# Editing an antibody Fv against Paraliobacillus thioredoxin

Target thioredoxin: MVPIVKDNLPVADELGAMTFIHSPFCGTCHLARQILVKIEEEAGKNLFNEMNAALFPAFMQNKKIESVPCLFTISMNGEEQRIYSFEKMAQLSSALTHNG

Starting Fv: VH: DVQLQESGPSLVKPSQTLSLTCSVTGDSITSDSWSWIRKFPGNRLEYMGYVDSSGETDYNPSLKSRISITRDTSKNQYYLDLNSVTTEDTATYYCANTAPDYWGQGTLVTVSA VL: DIVLTQSPATLSVTPGNSVSLSCRASQSKNGKLHWYQQKSHESPRLLIKAATELESGIPSRFSGSGSGTDFTLSINSVETEDFGMYFCQQTTFLWTTFGGGTKLEIK

Predicted starting complex, target first:
């Protein structure tokens, strides 16, 4: 995964961006990370950004992120999605094999 | 099967830097966030700060001028440096993961002349 | 900052009796409240997460209740192994704080 830091924050707003939003205070975020890392391993490349919600409170508010873990996505036509379900995160593998 | 183990000196003189190491086994430190927490002699717990999976940090505001948390991913270790200690920094120091679920055994650090 | 006030500071109980430990938050911020046990010479152990969810491997005599600013840890039929410190913890995805603790002691 590619970390989002202050200097590259706009990357999380790009068309096609997929950002794993986590927190140091989140007991289940490591499980979500494992799912997404497995998808990247199967794809053989980085697919996701990662963002620590505790460091970007304005982004959380502006994008209406209600909880963590969250996979925040922007489609190529600018449509935003907020995925909180581990099952739905795991189902992305077939769709993502064609984005490379 | 994640295990955390604190190491470092048990006695530090006032005005010196308290330096501790946490060794993590059973998982990579890049797969989680890692914390330092201390317990004072009166049983009060204080969350000191963390280093996240990407190496970014944040600290308790009461400590921000004196605290540094760093990591070495090749050793699977992370570190606490607390500068300019006083006797009020005498506590048991714990390393811990995320929220936390896994704690080290704790190490007592006494600050005394 | 959310301040957590635990009461009583010390609770003396005869084994077999039931007890309730209180944790009160200074404000409600949609955080999650967790309960920890710490026995002498041990690290804290998570008992209850998100106010009511019993952690795996924790005996069913432990339960959590409450919402908003008032939270309770209940222990039905206290056993001798239950004596020690109990801490509540409030967590948002931004930061976390601990309560001052309740010491559960025999008799």
């Amino acid at each position: 995964m590619v970390p989002i830091v202050k200097d590259n924050l706009p990357v999380a707003d790009e068309l096609g961006a997929m950002t794993f939003i986590h927190s140091p205070f989140c007991g289940t975020c490591h499980l979500a990370r494992q799912i997404l890392v497995k998808i990247e391993e199967e794809a053989g490349k980085n697919l996701f950004n990662e963002m620590n919600a505790a460091l970007f409170p304005a982004f959380m508010q502006n994008k209406k992120i209600e909880s963590v873990p969250c996979l925040f996505t922007i489609s190529m036509n600018g449509e935003e999605q907020r995925i909180y379900s581990f099952e739905k995160m795991a189902q992305l593998s077939s769709a993502l094999t064609h984005n490379g | 099967d994640v295990q955390l183990q604190e190491s470092g000196p048990s006695l530090v003189k006032p005005s010196q830097t308290l330096s501790l190491t946490c060794s993590v086994t059973g998982d990579s430190i890049t797969s989680d966030s890692w914390s330092w927490i201390r317990k004072f002699p009166g049983n009060r717990l204080e969350y000191m700060g963390y280093v996240d999976s990407s190496g970014e940090t944040d600290y308790n505001p009461s400590l921000k001028s004196r605290i540094s948390i760093t990591r070495d991913t090749s050793k699977n270790q992370y570190y606490l440096d607390l500068n300019s200690v006083t006797t009020e920094d005498t506590a048991t120091y714990y390393c811990a993961n995320t929220a936390p679920d896994y704690w080290g055994q704790g190490t007592l650090v006494t600050v005394s002349a | 900052d959310i301040v957590l006030t635990q009461s009583p500071a010390t609770l003396s109980v005869t084994p077999g009796n039931s007890v309730s430990l209180s944790c009160r938050a200074s404000q409600s911020k949609n955080g999650k409240l967790h309960w920890y046990q710490q026995k002498s010479h041990e690290s804290p152990r998570l008992l209850i997460k998100a106010a009511t969810e019993l952690e795996s491997g924790i005996p069913s005599r432990f339960s959590g209740s409450g919402s908003g600013t008032d939270f309770t840890l209940s222990i039905n039929s206290v056993e001798t192994e239950d004596f020690g410190m109990y801490f509540c913890q409030q967590t948002t995805f931004l930061w976390t704080t601990f309560g001052g603790g309740t010491k559960l002691e025999i008799k």

The site centers on the target loop from S23 to G27. Flanking it are strand residues H22, E50 and N52, helical R33, a mostly hydrophobic helical patch (A53, A54, L55, P57, M60), and loops around P3 and V68.

Initially, heavy-chain Y47 and Y50 and light-chain T91, W95 and T96 surround target F25. CDR-H2 hydrogen-bonds to target R33, E50 and N52, while CDR-L3 reaches the hydrophobic patch.

All structures and binding changes here are computed, not measured. Numbering is sequential along each chain, and each mutant is built on the best design so far, the incumbent.

## 1. Heavy-chain 31, 52 and 101

S to Y at position 31, D to L at 52 and D to N at 101: predicted to be a far worse binder. The mutant cannot be placed reliably on the target. Heavy-chain S31 and D101 only graze the target, but D52 hydrogen-bonds to target N52, which a leucine side chain cannot do. That makes it a plausible, unproven culprit.

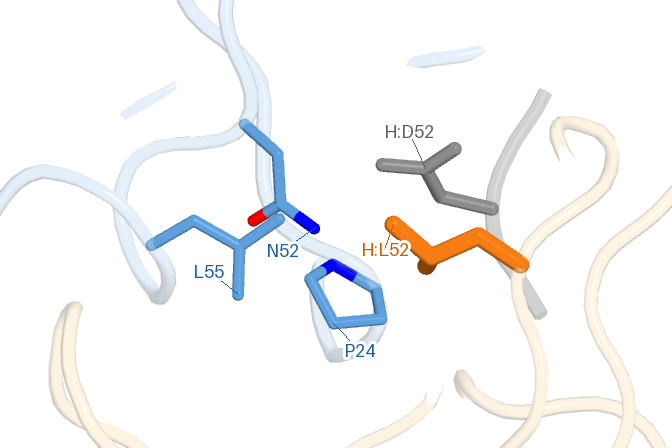
Heavy-chain D to L at position 52 near target P24, N52 and L55, with the old side chain gray, the new one orange and target residues blue. Here and below, any dashes link polar atoms that lie close in one sampled model; the text follows the consensus of the predictions, so the two can differ.

## 2. Heavy-chain 98, light-chain 94 and 95

Consequence of heavy-chain T to S at position 98, with light-chain L to I at 94 and W to F at 95: roughly preserved binding in the model. Serine retains the hydroxyl and the hydrogen bond to the target P24 backbone. The light-chain replacements loosen contact with target A54 and F25, perhaps offset by a new backbone bond between heavy-chain A99 and target P24. The incumbent stays.

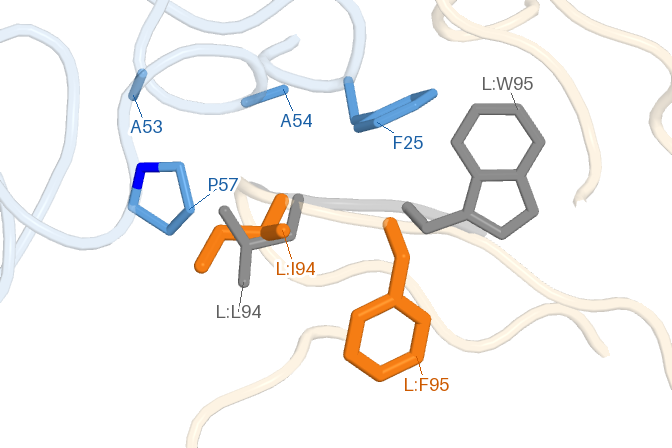
Light-chain L to I at position 94 and W to F at 95, with target F25, A53, A54 and P57.

## 3. Heavy-chain 50 and 99

With Y to L at position 50 and A to Y at 99, the mutant is expected to bind far more weakly than the incumbent. No dependable bound structure emerges. In CDR-H2, Y50 rests against target P24 and F25 and hydrogen-bonds to N52; leucine has neither its ring nor its hydroxyl. Tyrosine at 99 might also crowd the target loop.

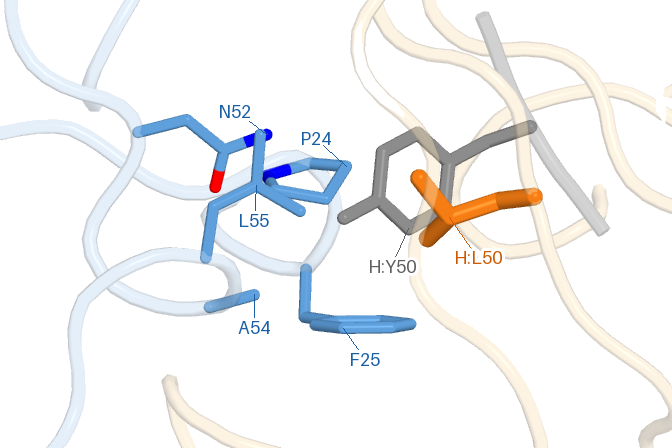
Heavy-chain Y to L at position 50, with target P24, F25 and N52.

## 4. Light-chain 92

For T to S at position 92, predicted binding is steady. This CDR-L3 threonine only brushes target F25, and serine similarly skims S23 and F25. The missing methyl apparently contributes little, and the edit is not kept.

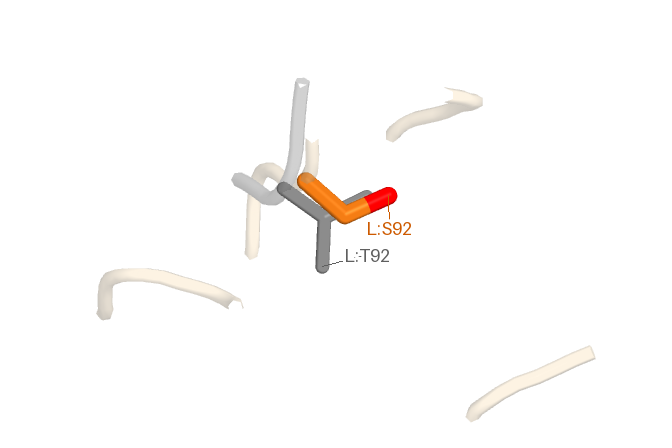
Light-chain T to S at position 92, with no target residue close enough to draw.

## 5. Light-chain 93, 94 and 96

F to L at position 93, L to I at 94 and T to G at 96 together seem, in the model, to hurt binding. Light-chain L93 keeps the backbone bond to target S23 and contact with V68, but gives up A53 and M60. Light-chain I94 still meets target A54, while G96 has no side chain to hold against F25. Reduced hydrophobic coverage is a likely explanation.

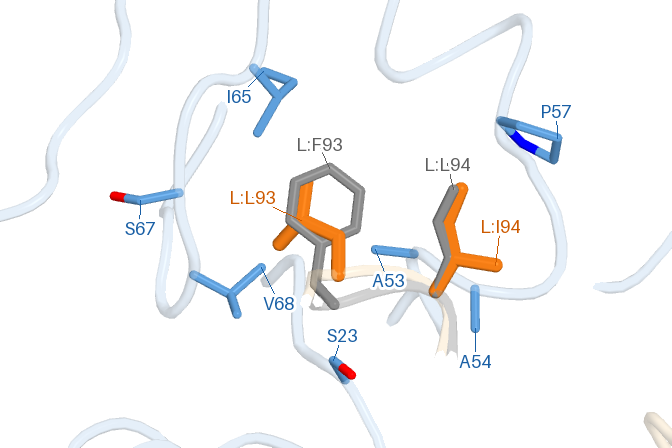
Light-chain F to L at position 93 and L to I at 94, with target S23, A53, A54 and V68.

## 6. Heavy-chain 33 and 50

Against the target, the form with S to L at position 33 and Y to W at 50 is predicted to perform far worse than the incumbent. Its placement is too uncertain to read contacts. Both original residues touch target P24, so enlarging them together may overfill that space. Tryptophan also lacks tyrosine's hydroxyl.

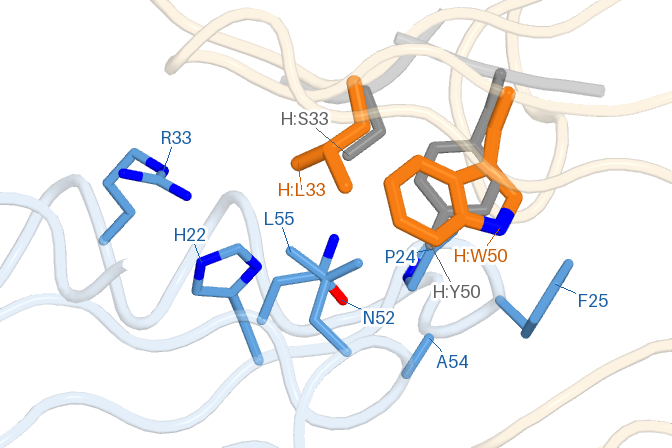
Heavy-chain S to L at position 33 and Y to W at 50, with target P24, F25 and N52.

## 7. Heavy-chain 33 and 56

S to F at position 33 and E to I at 56: a worse binder, by prediction. The phenylalanine extends beyond target P24 to H22, S23 and N52, but hydrogen bonds vanish between heavy-chain D52 and target N52, and between heavy-chain S53 and target R33. The isoleucine also largely loses glutamate's contact with target V5 and L55. The added packing seems not to repay these losses.

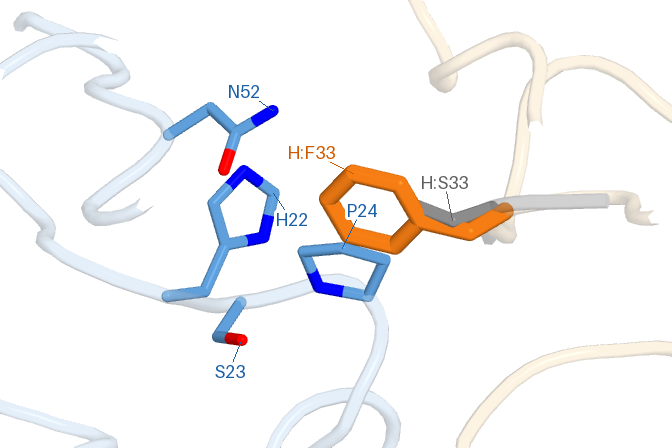
Heavy-chain S to F at position 33, with target H22, S23, P24 and N52.

## 8. Heavy-chain 52

The computed consequence of D to Y at position 52 is greatly weakened binding. Tyrosine trades the hydrogen bond to target N52 for one to H22 and lies against H22, S23, P24 and N52. Meanwhile, heavy-chain S53 loses its bonds to target R33 and E50, and heavy-chain S54 leaves target P3. This lone edit suggests that a large ring here dislodges neighboring CDR-H2 residues.

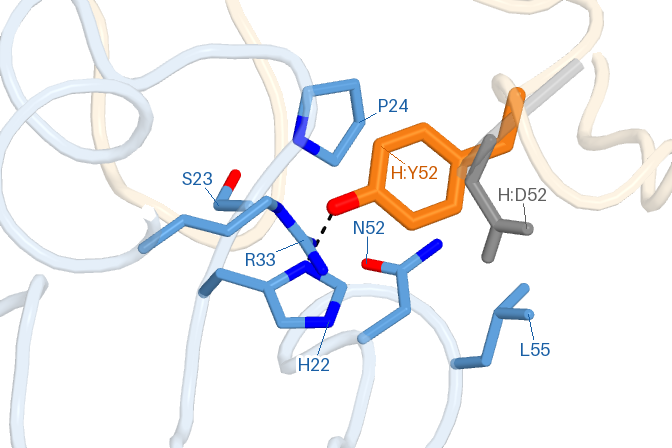
Heavy-chain D to Y at position 52, with target H22, S23, P24 and N52.

## 9. Heavy-chain 31, 50 and 53

Combining S to W at position 31, Y to S at 50 and S to E at 53 gives a mutant modelled to bind far more weakly than the incumbent. Heavy-chain W31 gains a backbone bond to target H30, and E53 forms a salt bridge with R33 in place of serine's bonds to R33 and E50. However, heavy-chain S50 abandons target F25 and N52 and scarcely reaches P24. Light-chain W95 also loses target F25, so damage around that ring may outweigh the salt bridge.

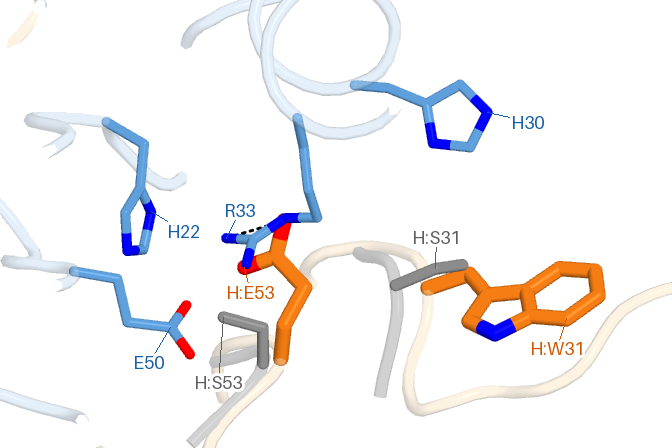
Heavy-chain S to E at position 53 and S to W at 31, with target H22, H30, R33 and E50.

## 10. Heavy-chain 53 and 58, light-chain 96

For heavy-chain S to D at position 53 and D to S at 58, plus light-chain T to K at 96, predicted binding is far lower. The model finds no convincing arrangement. Aspartate could repel target E50, serine could lose the contact with L55, and lysine brings charge beside hydrophobic F25. These possibilities cannot be separated.

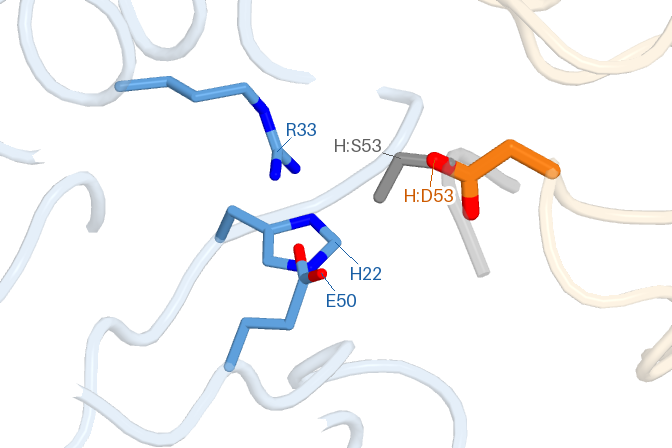
Heavy-chain S to D at position 53, with target H22, R33 and E50.

## 11. Heavy-chain 31, 50 and 54

S to Y at position 31, Y to H at 50 and S to N at 54 appear to hurt predicted binding badly. The complex is again uncertain. Heavy-chain S31 is peripheral and S54 touches target P3, whereas Y50 is central. Histidine, shorter and more polar, may fail to span target P24, F25 and N52.

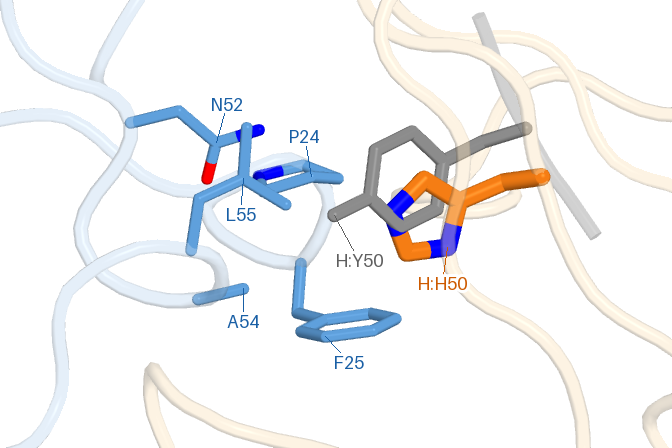
Heavy-chain Y to H at position 50, with target P24, F25 and N52.

## 12. Heavy-chain 56

The form with E to Q at position 56 performs better than the incumbent in the prediction. Glutamine keeps the contacts with target V5 and L55 and adds a hydrogen bond to the I4 backbone. Its amide can donate a bond, unlike a carboxylate, and removing charge probably suits these hydrophobic neighbors. This mutant becomes the incumbent.

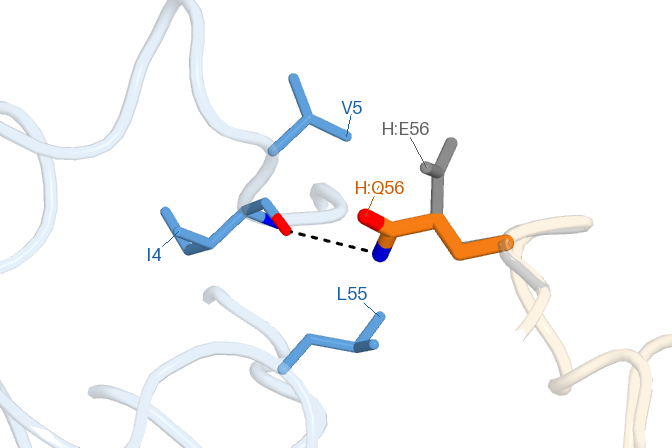
Heavy-chain E to Q at position 56, with target I4, V5 and L55.

## 13. Heavy-chain 53 and 99

S to Y at position 53 and A to L at 99: predicted to be a better binder. Tyrosine gives up serine's bonds to target R33 and E50, but lies against H22 and R33 and bonds to the H30 backbone. Aromatic rings often pair well with histidine and arginine. In CDR-H3, leucine turns a glancing contact with target G27 into a firmer one. Either edit could drive the gain, and both carry forward.

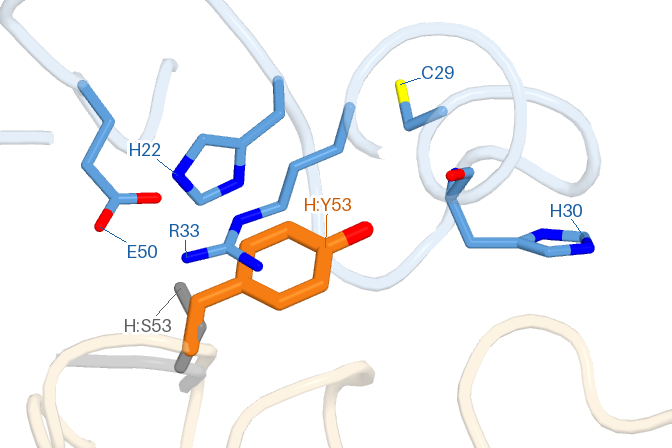
Heavy-chain S to Y at position 53, with target H22, H30, R33 and E50.

## 14. Light-chain 91

The modelled consequence of T to V at position 91 is essentially preserved binding. Both side chains sit against target F25, suggesting that shape matters more here than the hydroxyl. Heavy-chain Y53 loses its bond to target H30 without evident cost. The incumbent stays.

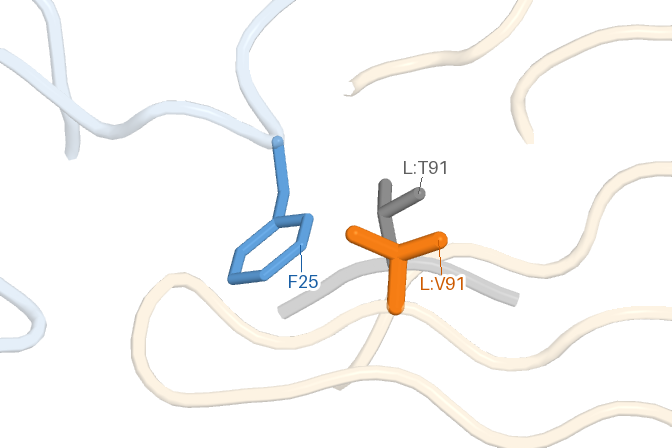
Light-chain T to V at position 91, with target F25.

## 15. Heavy-chain 50 and 53, light-chain 94

With heavy-chain Y to W at position 50 and Y to I at 53, plus light-chain L to N at 94, expected binding is far weaker than the incumbent's. Tryptophan touches more of the target, including A54 and L55, but loses the N52 hydrogen bond. Isoleucine keeps contact with target H22 and R33 without bonding to H30, and polar asparagine largely releases A54 and P57. Heavy-chain S54, Q56 and D58 also lose interactions, hinting that CDR-H2 is displaced.

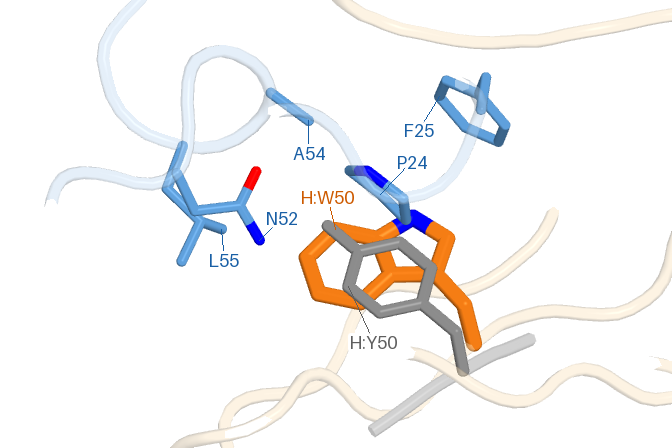
Heavy-chain Y to W at position 50, with target P24, F25, N52, A54 and L55.

## 16. Heavy-chain 54, light-chain 93 and 94

For heavy-chain S to L at position 54, with light-chain F to I at 93 and L to F at 94, predicted binding is higher. Heavy-chain L54 reaches target E50 as well as P3. Light-chain I93 retains target S23, A53 and M60 and adds S67 and V68, while F94 extends from A54 and P57 to A53 and M60.

Heavy-chain Y53 now bonds to target H22, R33 and E50 instead of H30, although heavy-chain Q56 loses its I4 bond and S33 leaves target P24. Fuller hydrophobic coverage plausibly helps, but no edit is isolated. All three are kept.

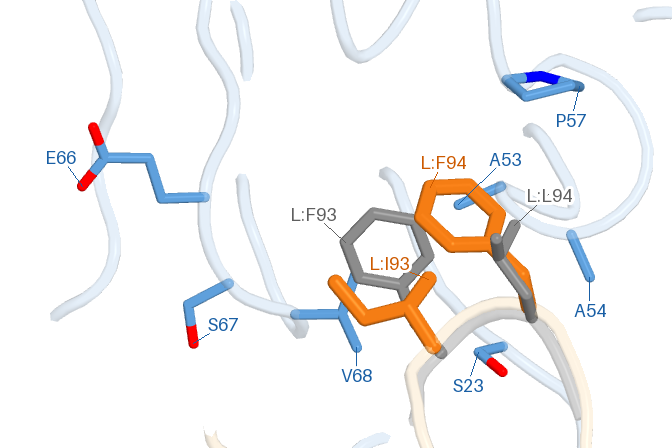
Light-chain F to I at position 93 and L to F at 94, with target A53, A54, P57, S67 and V68.

## What the target wants

Mutant 16 is the overall best, with a confidently modelled interface and far better predicted binding than the start. It carries heavy-chain Y53, L54, Q56 and L99, and light-chain I93 and F94.

Final Fv: VH: DVQLQESGPSLVKPSQTLSLTCSVTGDSITSDSWSWIRKFPGNRLEYMGYVDYLGQTDYNPSLKSRISITRDTSKNQYYLDLNSVTTEDTATYYCANTLPDYWGQGTLVTVSA VL: DIVLTQSPATLSVTPGNSVSLSCRASQSKNGKLHWYQQKSHESPRLLIKAATELESGIPSRFSGSGSGTDFTLSINSVETEDFGMYFCQQTTIFWTTFGGGTKLEIK

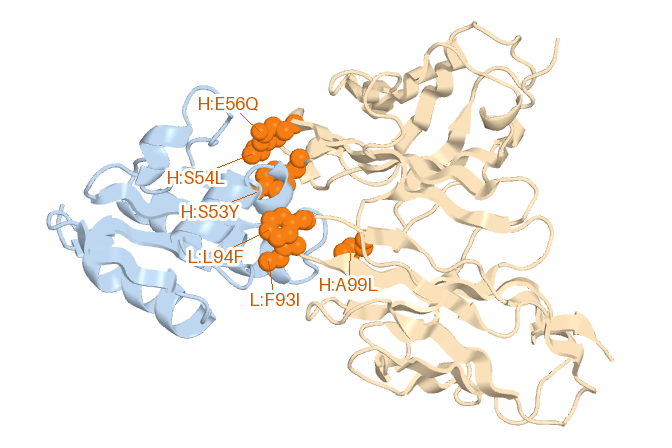
The final complex, with the target pale blue, the binder pale orange and side chains that differ from the start as orange spheres.

The predictions favor enclosing target P24 and F25 with heavy-chain Y47, Y50, T98 and L99 and light-chain T91, W95 and T96. They also favor keeping heavy-chain Y50 and D52 bonded to target N52. Every mutant replacing either fares far worse, though position 50 is never changed alone.

Around that core, the favored heavy chain has a hydrogen-bonding aromatic at 53 for target H22, R33 and E50, a hydrophobic residue at 54 for P3, and a neutral amide at 56 beside L55. Branched and aromatic hydrophobes at light-chain 93 and 94 suit the target patch from A53 to M60. Conservative edits at light-chain 91 and 92 appear neutral.

The predictions argue against bulk at heavy-chain 52 and, on evidence from combined edits only, against bulk at heavy-chain 33, acids at heavy-chain 53, and glycine or lysine at light-chain 96. Extra contact tends not to pay when it disrupts the bonds to target N52.